# Side-chain swaps in a minibinder against a bacterial DUF3221 domain-containing protein

Target sequence: MLVKKKNQTNKSQLKIAYLFILITPFFSCSAFENENNEITYRWDSNELVIENGTSETFYYAAFEQDILAVIDWAPVSTEENKLLPNTVRRLKAKDIYEYEAGDTIVLFYWSGTEPPHEVFENVKIET

Starting binder sequence: SEEEFERLMEEFERELERRAGDRLTPEEFEAHMRRARRKAKKFPSIELARTLLEAILERVLARLQ

The site on the DUF3221 domain-containing protein centred on a helical stretch bearing target Q65, D66, I67, A69 and V70. Nearby lay target E64 and K124 in strands, and target E98, E100 and D103 in loops. The 65-residue binder faced this largely acidic surface with its second and third helices and the loop between them.

All structures and changes in binding described here were predicted, and none was measured. Each design was compared with the parent sequence, meaning the best one up to that point. Residues belong to the binder unless marked as the target's.

(1) A55->K, in helix 3, was predicted to bind worse and was dropped. The alanine had only grazed target D66 and A69, and the lysine variant could not be placed reliably on the target. A long side chain may have lacked room here, even with an opposite charge nearby.

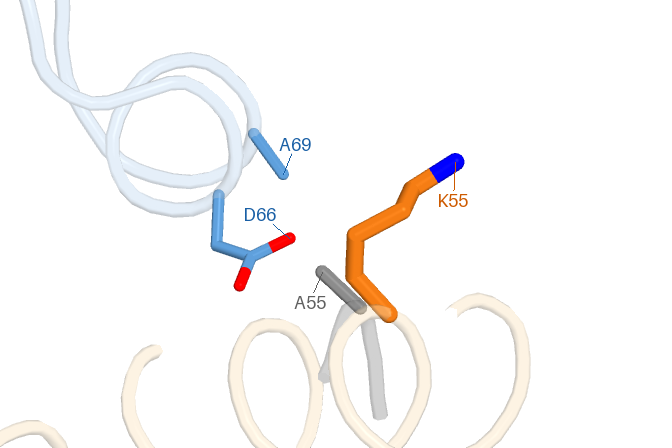
A55->K beside target D66 and A69, with the old side chain in gray, the new one in orange and target residues in blue. Dashes in these pictures mark polar contacts in a single prediction; only those that persist from model to model count as bonds in the text.

(2) L48->S, in helix 3, outperformed the parent sequence in silico and was carried forward. Leucine had brushed target K15 and V70, whereas serine brushed only V70. Further along the helix, R59 gained packing against target D66. The leucine may have contributed little in this pose, but such slight contacts did not clearly explain the gain.

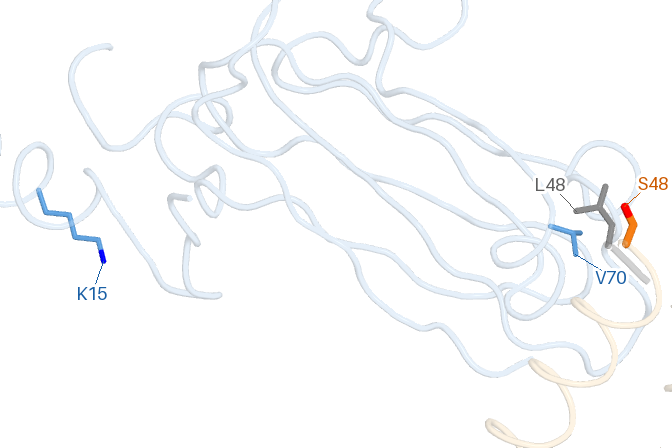
L48->S with target K15 and V70.

(3) I56->L, in helix 3, was expected to give a far weaker binder and was discarded. Isoleucine had rested against target D66, and with leucine no dependable binding pose emerged. The two are alike in size and hydrophobicity, so the loss may have reflected their different branching.

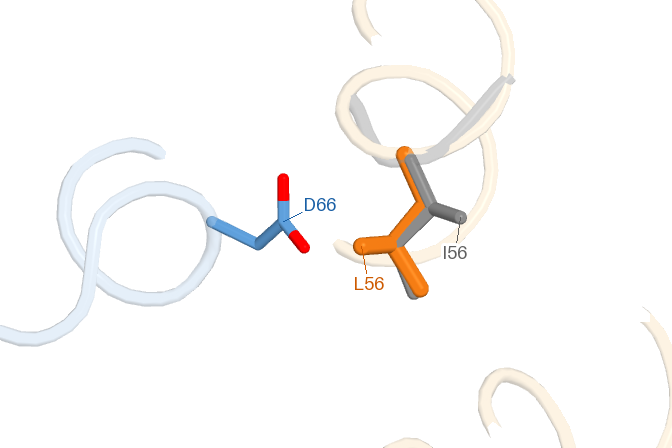
I56->L near target D66, with the variant laid onto the parent's pose.

(4) R63->E, near the end of helix 3, was predicted to bind better and entered the parent sequence. Arginine had formed hydrogen bonds to target Q65 and T104 and a salt bridge to target E126. Glutamate made no lasting contact, and K39 also lost its salt bridge to target E64. These losses did not explain the improvement, though they suggested that the arginine's contacts were dispensable.

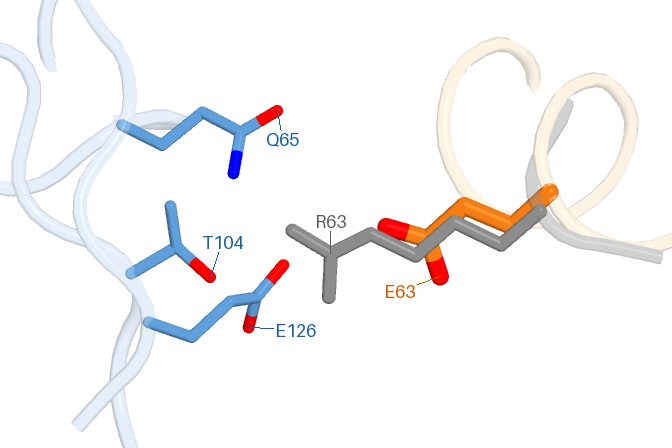
R63->E with target Q65, T104 and E126.

(5) F43->D in the loop and R59->D in helix 3 together underperformed by a wide margin in silico, and neither was kept. F43 had lain against target I67 and V70, while R59 had packed against target Q65 and D66 and paired with the latter's charge. The variant had no reliable pose. Placing a carboxylate beside a hydrophobic patch or facing another acid could each have been costly, and the effects were not separated.

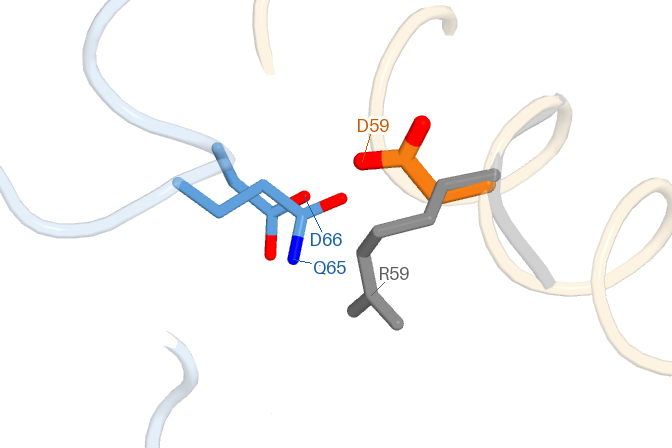
R59->D near target Q65 and D66, with the variant laid onto the parent's pose.

(6) R59->T made the design less likely to bind, by the model, so arginine stayed. Threonine formed a hydrogen bond to target D66, but gave up the salt bridge and the packing against target Q65 and D66. A short, neutral side chain apparently could not replace arginine's reach and charge.

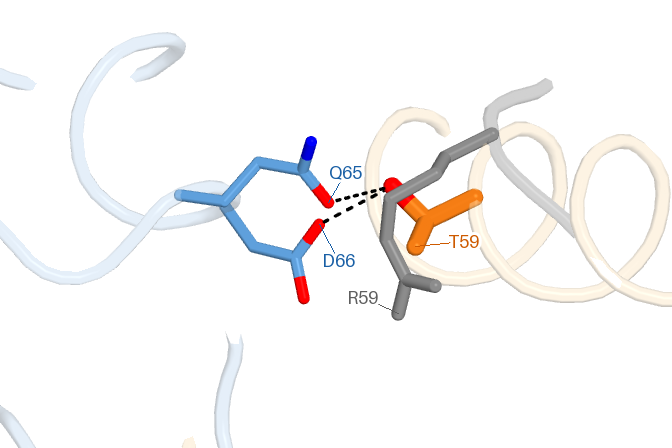
R59->T with target Q65 and D66.

(7) F43->L, in the loop, was expected to yield a stronger binder and was adopted. The phenylalanine ring had packed against target I67 and V70, while leucine only skimmed I67. A smaller hydrophobic residue may have let the neighbouring helices settle more easily, although the contacts alone did not show why it helped.

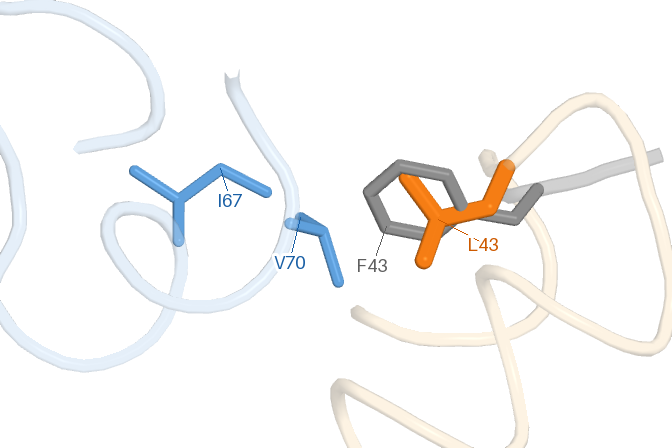
F43->L with target I67 and V70.

(8) S48->M left predicted binding about unchanged, and serine was retained. Both side chains made only glancing contact with target V70, so methionine's added length and hydrophobic surface brought no new packing.

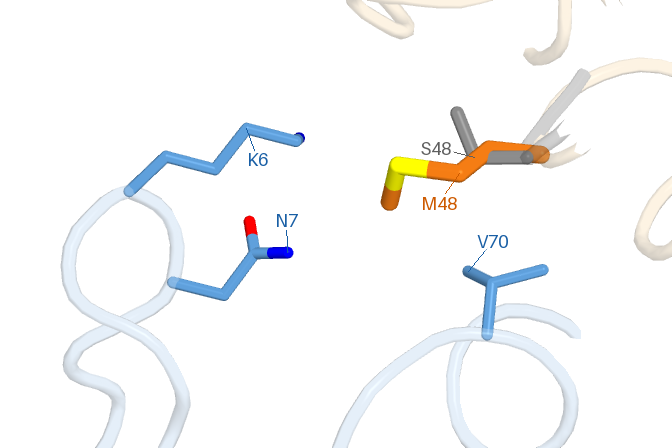
S48->M with target K6, N7 and V70.

(9) M9->L, in helix 1, performed about as well as the parent sequence in silico and was not taken up. Neither residue held a contact with the target, consistent with a conservative swap away from the interface. K39 gained packing against target E64, to no evident benefit.

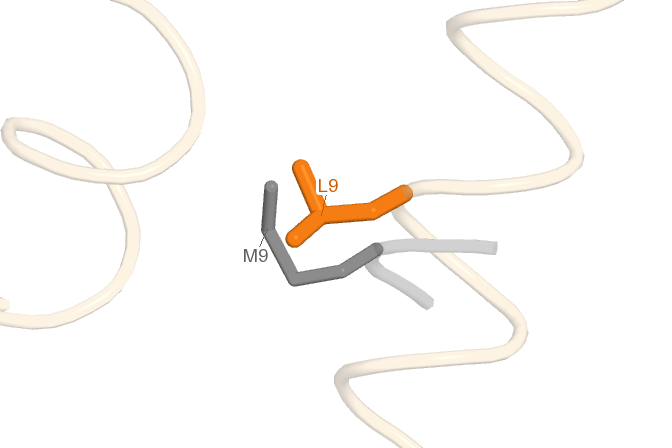
M9->L, with no target residue close enough to be drawn.

(10) R38->N in helix 2, combined with L52->W in helix 3, was predicted to bind far worse, and both were rejected. R38 had formed a salt bridge with target E100, and L52 had sat against target D66. The variant could not be positioned with confidence. Loss of the charge pair, crowding by the bulky tryptophan, or both could have been responsible.

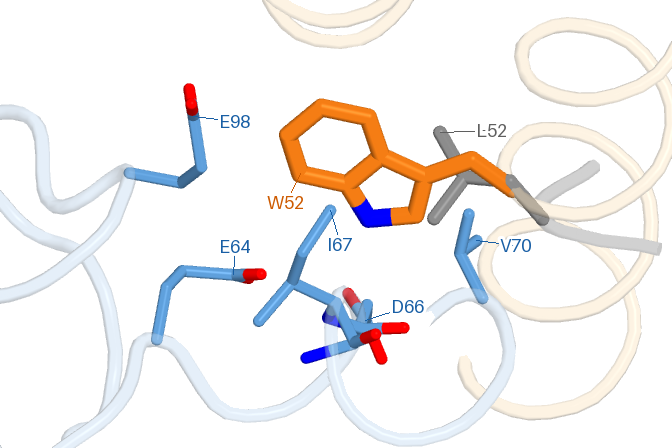
L52->W with target E64, D66, I67, V70 and E98.

(11) R59->Y greatly underperformed in silico and was set aside. Tyrosine preserved the packing against target Q65 and D66 but not the salt bridge to D66, and binder E63 came close to the like charge of target E126. Packing alone seemed insufficient at position 59.

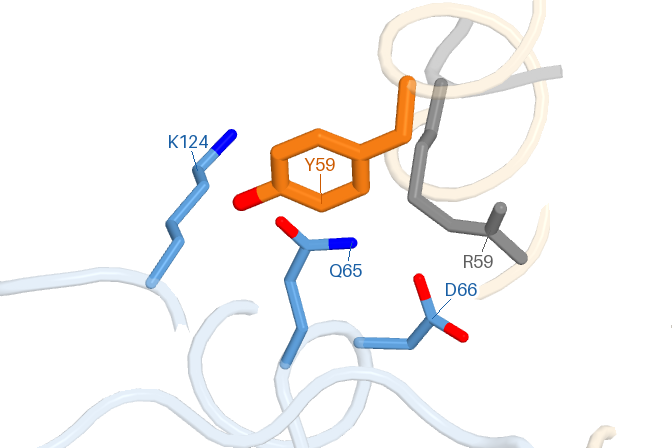
R59->Y with target Q65, D66 and K124.

(12) R35->D in helix 2 and S48->L in helix 3 made the design more likely to bind, by the model, and both were carried forward. R35 had formed salt bridges with target E64, D66 and D103, whereas aspartate sat near the last two, normally an unfavourable arrangement. The restored L48 packed against target V70, which serine had only brushed. R38 gained a salt bridge to target D103, and K39 gained packing against target E64 and D66. In exchange, K39 lost its hydrogen bond to the backbone of target E98, T51 its packing against target A69, and R59 its packing against target D66. Removing R35 may have opened the acidic cluster to its neighbours, but neither swap could be credited alone.

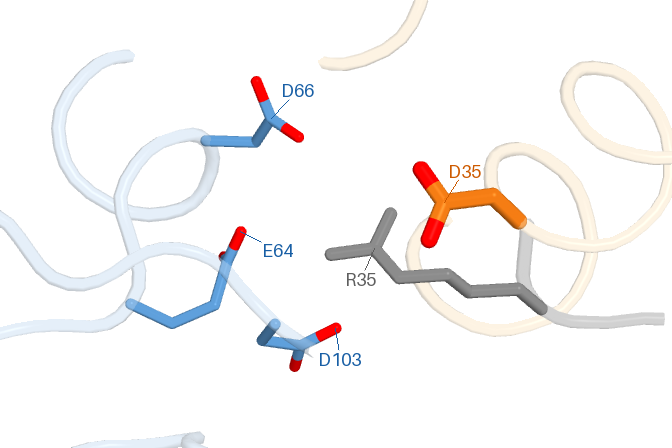
R35->D with target E64, D66 and D103.

(13) R59->Y, repeated on the new parent sequence, was again predicted to bind far worse and was dropped. Tyrosine lay against target Q65 and D66, and L52 gained contact with target I67. The extra packing apparently did not offset the loss of arginine's salt bridge to target D66.

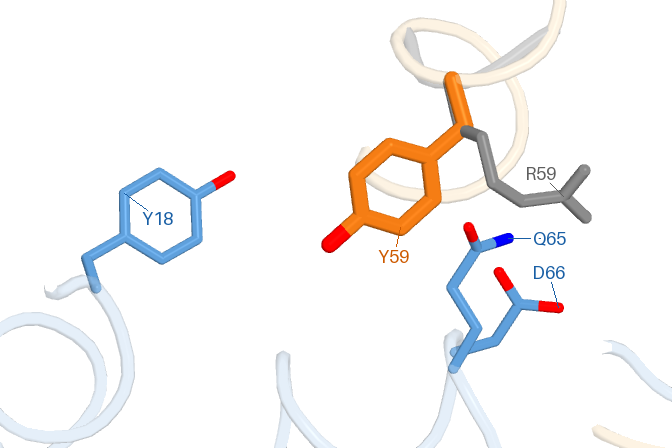
R59->Y near target Y18, Q65 and D66, with the parent laid onto the new pose.

(14) R59->Q was expected to produce a weaker binder and was not kept. Glutamine maintained the packing against target Q65 and formed a hydrogen bond to target K124. As with threonine, a neutral hydrogen bond seemed a poor substitute for the charge pair with target D66.

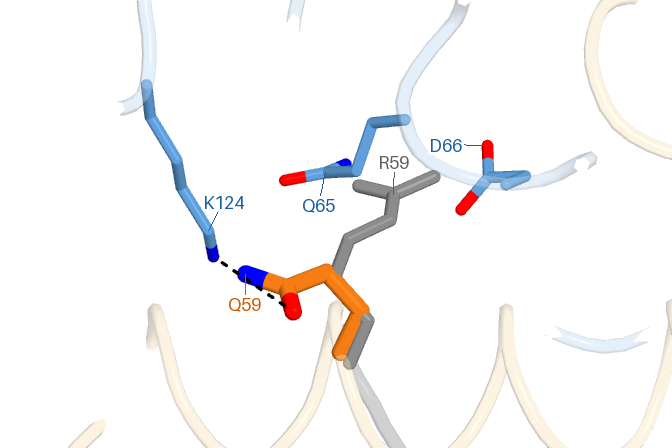
R59->Q with target Q65, D66 and K124.

(15) S45->D, in the loop, made no appreciable difference to predicted binding, and the parent sequence stood. Neither residue engaged the target steadily, which probably explained why an added negative charge was tolerated.

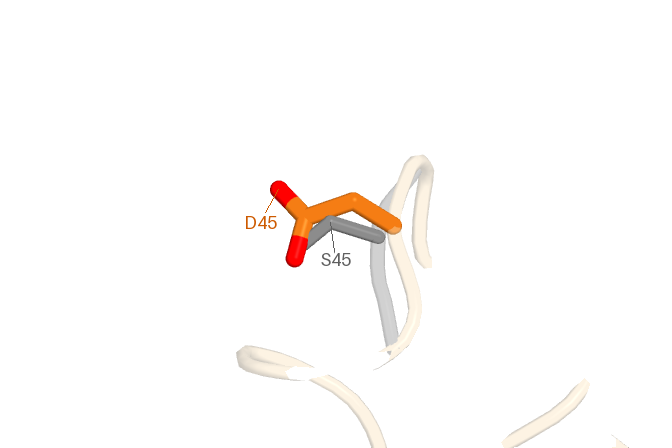
S45->D, with no target residue near enough to be shown.

(16) K39->F, in helix 2, left the design far less likely to bind, by the model, and lysine was retained. K39 had packed against target E64 and D66 and formed salt bridges with both and with target D103. With phenylalanine, no trustworthy pose was found. An aromatic ring would have left these clustered carboxylates without the lysine's countercharge, a likely cause of the loss.

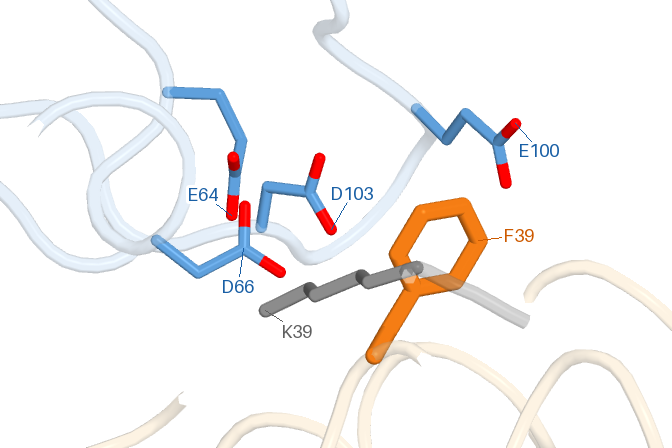
K39->F with target E64, D66, E100 and D103.

(17) E10->R in helix 1 and I56->M in helix 3 together roughly matched the parent sequence in silico, and neither was adopted. Position 10 had no stable target contact before or after. Methionine rested against target D66 as isoleucine had, while L52 moved its packing from target D66 to I67. The flexible, unbranched methionine may have fitted where leucine had not, although the surrounding sequence also differed.

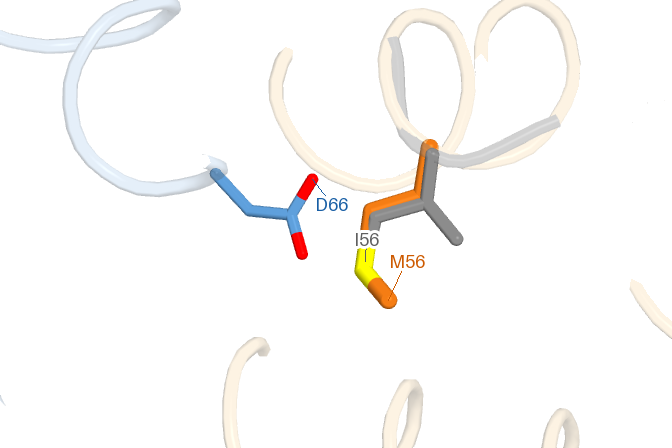
I56->M with target D66.

(18) R38->H with L52->I was expected to make a much weaker binder, and the pair was discarded. R38 had packed against target E100 and formed salt bridges with target E100 and D103, while L52 had contacted target D66 and V70. Neither replacement kept a steady contact, and the binder shifted on the target. The loss of charge at 38 and the altered branching at 52 were both plausible causes.

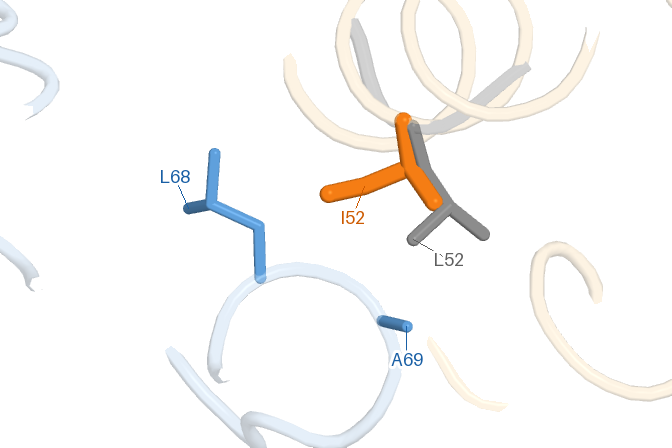
L52->I near target L68 and A69, with the parent laid onto the new pose.

(19) I56->R and R59->N, both in helix 3, were together predicted to bind far worse and were not retained. R56 kept the packing against target D66 and took over the salt bridge to it, while N59 touched target Q65 and formed a hydrogen bond to target D66. T51 and L52 gained packing against target A69 and I67, respectively, but K39 lost its packing against target D66 and E63 approached the like charge of target E126. A salt bridge to the same aspartate was apparently not enough when made from another position.

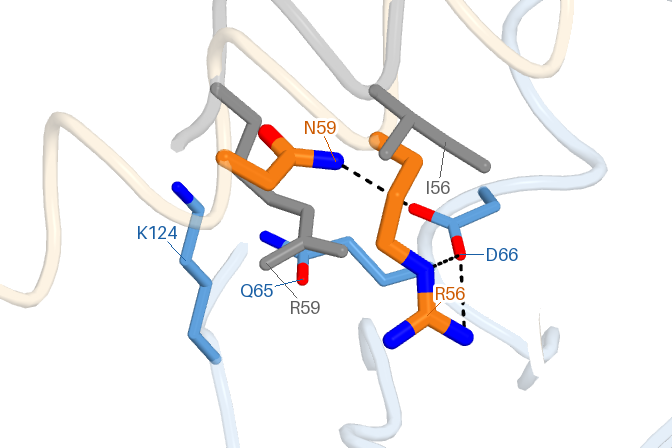
R59->N and I56->R with target Q65, D66 and K124.

Design 12 was the best overall and was predicted to bind far better than the start, with a confidently modelled interface. It differed from the start by R35->D, F43->L and R63->E, position 48 having returned to leucine.

Final binder sequence: SEEEFERLMEEFERELERRAGDRLTPEEFEAHMRDARRKAKKLPSIELARTLLEAILERVLAELQ

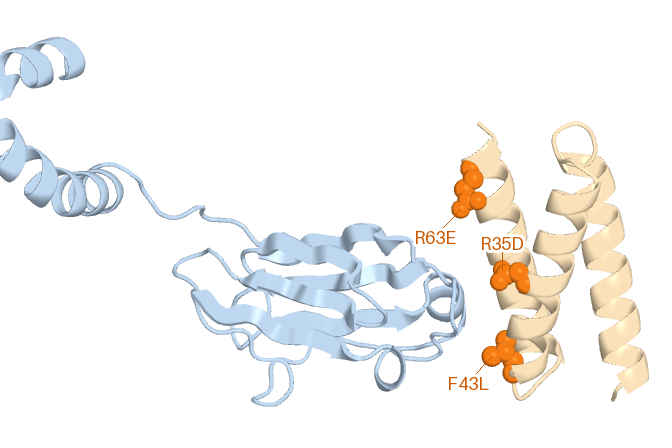
The whole final complex, with the target in pale blue, the binder in pale orange and the side chains that differ from the start as orange spheres.

The predictions favored long, positively charged side chains at particular positions facing the target's acids. K39 paired with target E64, D66 and D103, and R59 paired with target D66 while lying against target Q65. Single swaps supported both. R38 reached target E100 and D103 but was changed only in double swaps, and K42 reached target E98 and E100 but was never varied. Positive charge was not needed everywhere, since the best design carried acids at 35 and 63.

Beside these charges, the predictions favored medium-sized side chains for packing: L43, L48, T51 and L52 around target V70, and L52 and I56 against target D66. Leucine was preferred to phenylalanine at 43, while the preference at 48 was less clear. Position 56 suited isoleucine and appeared to tolerate methionine. The swaps to avoid, by the model, were neutral residues at 59 (especially tyrosine), phenylalanine at 39, lysine at 55 and leucine at 56, along with the tested double swaps at 38 and 52, at 43 and 59, and at 56 and 59.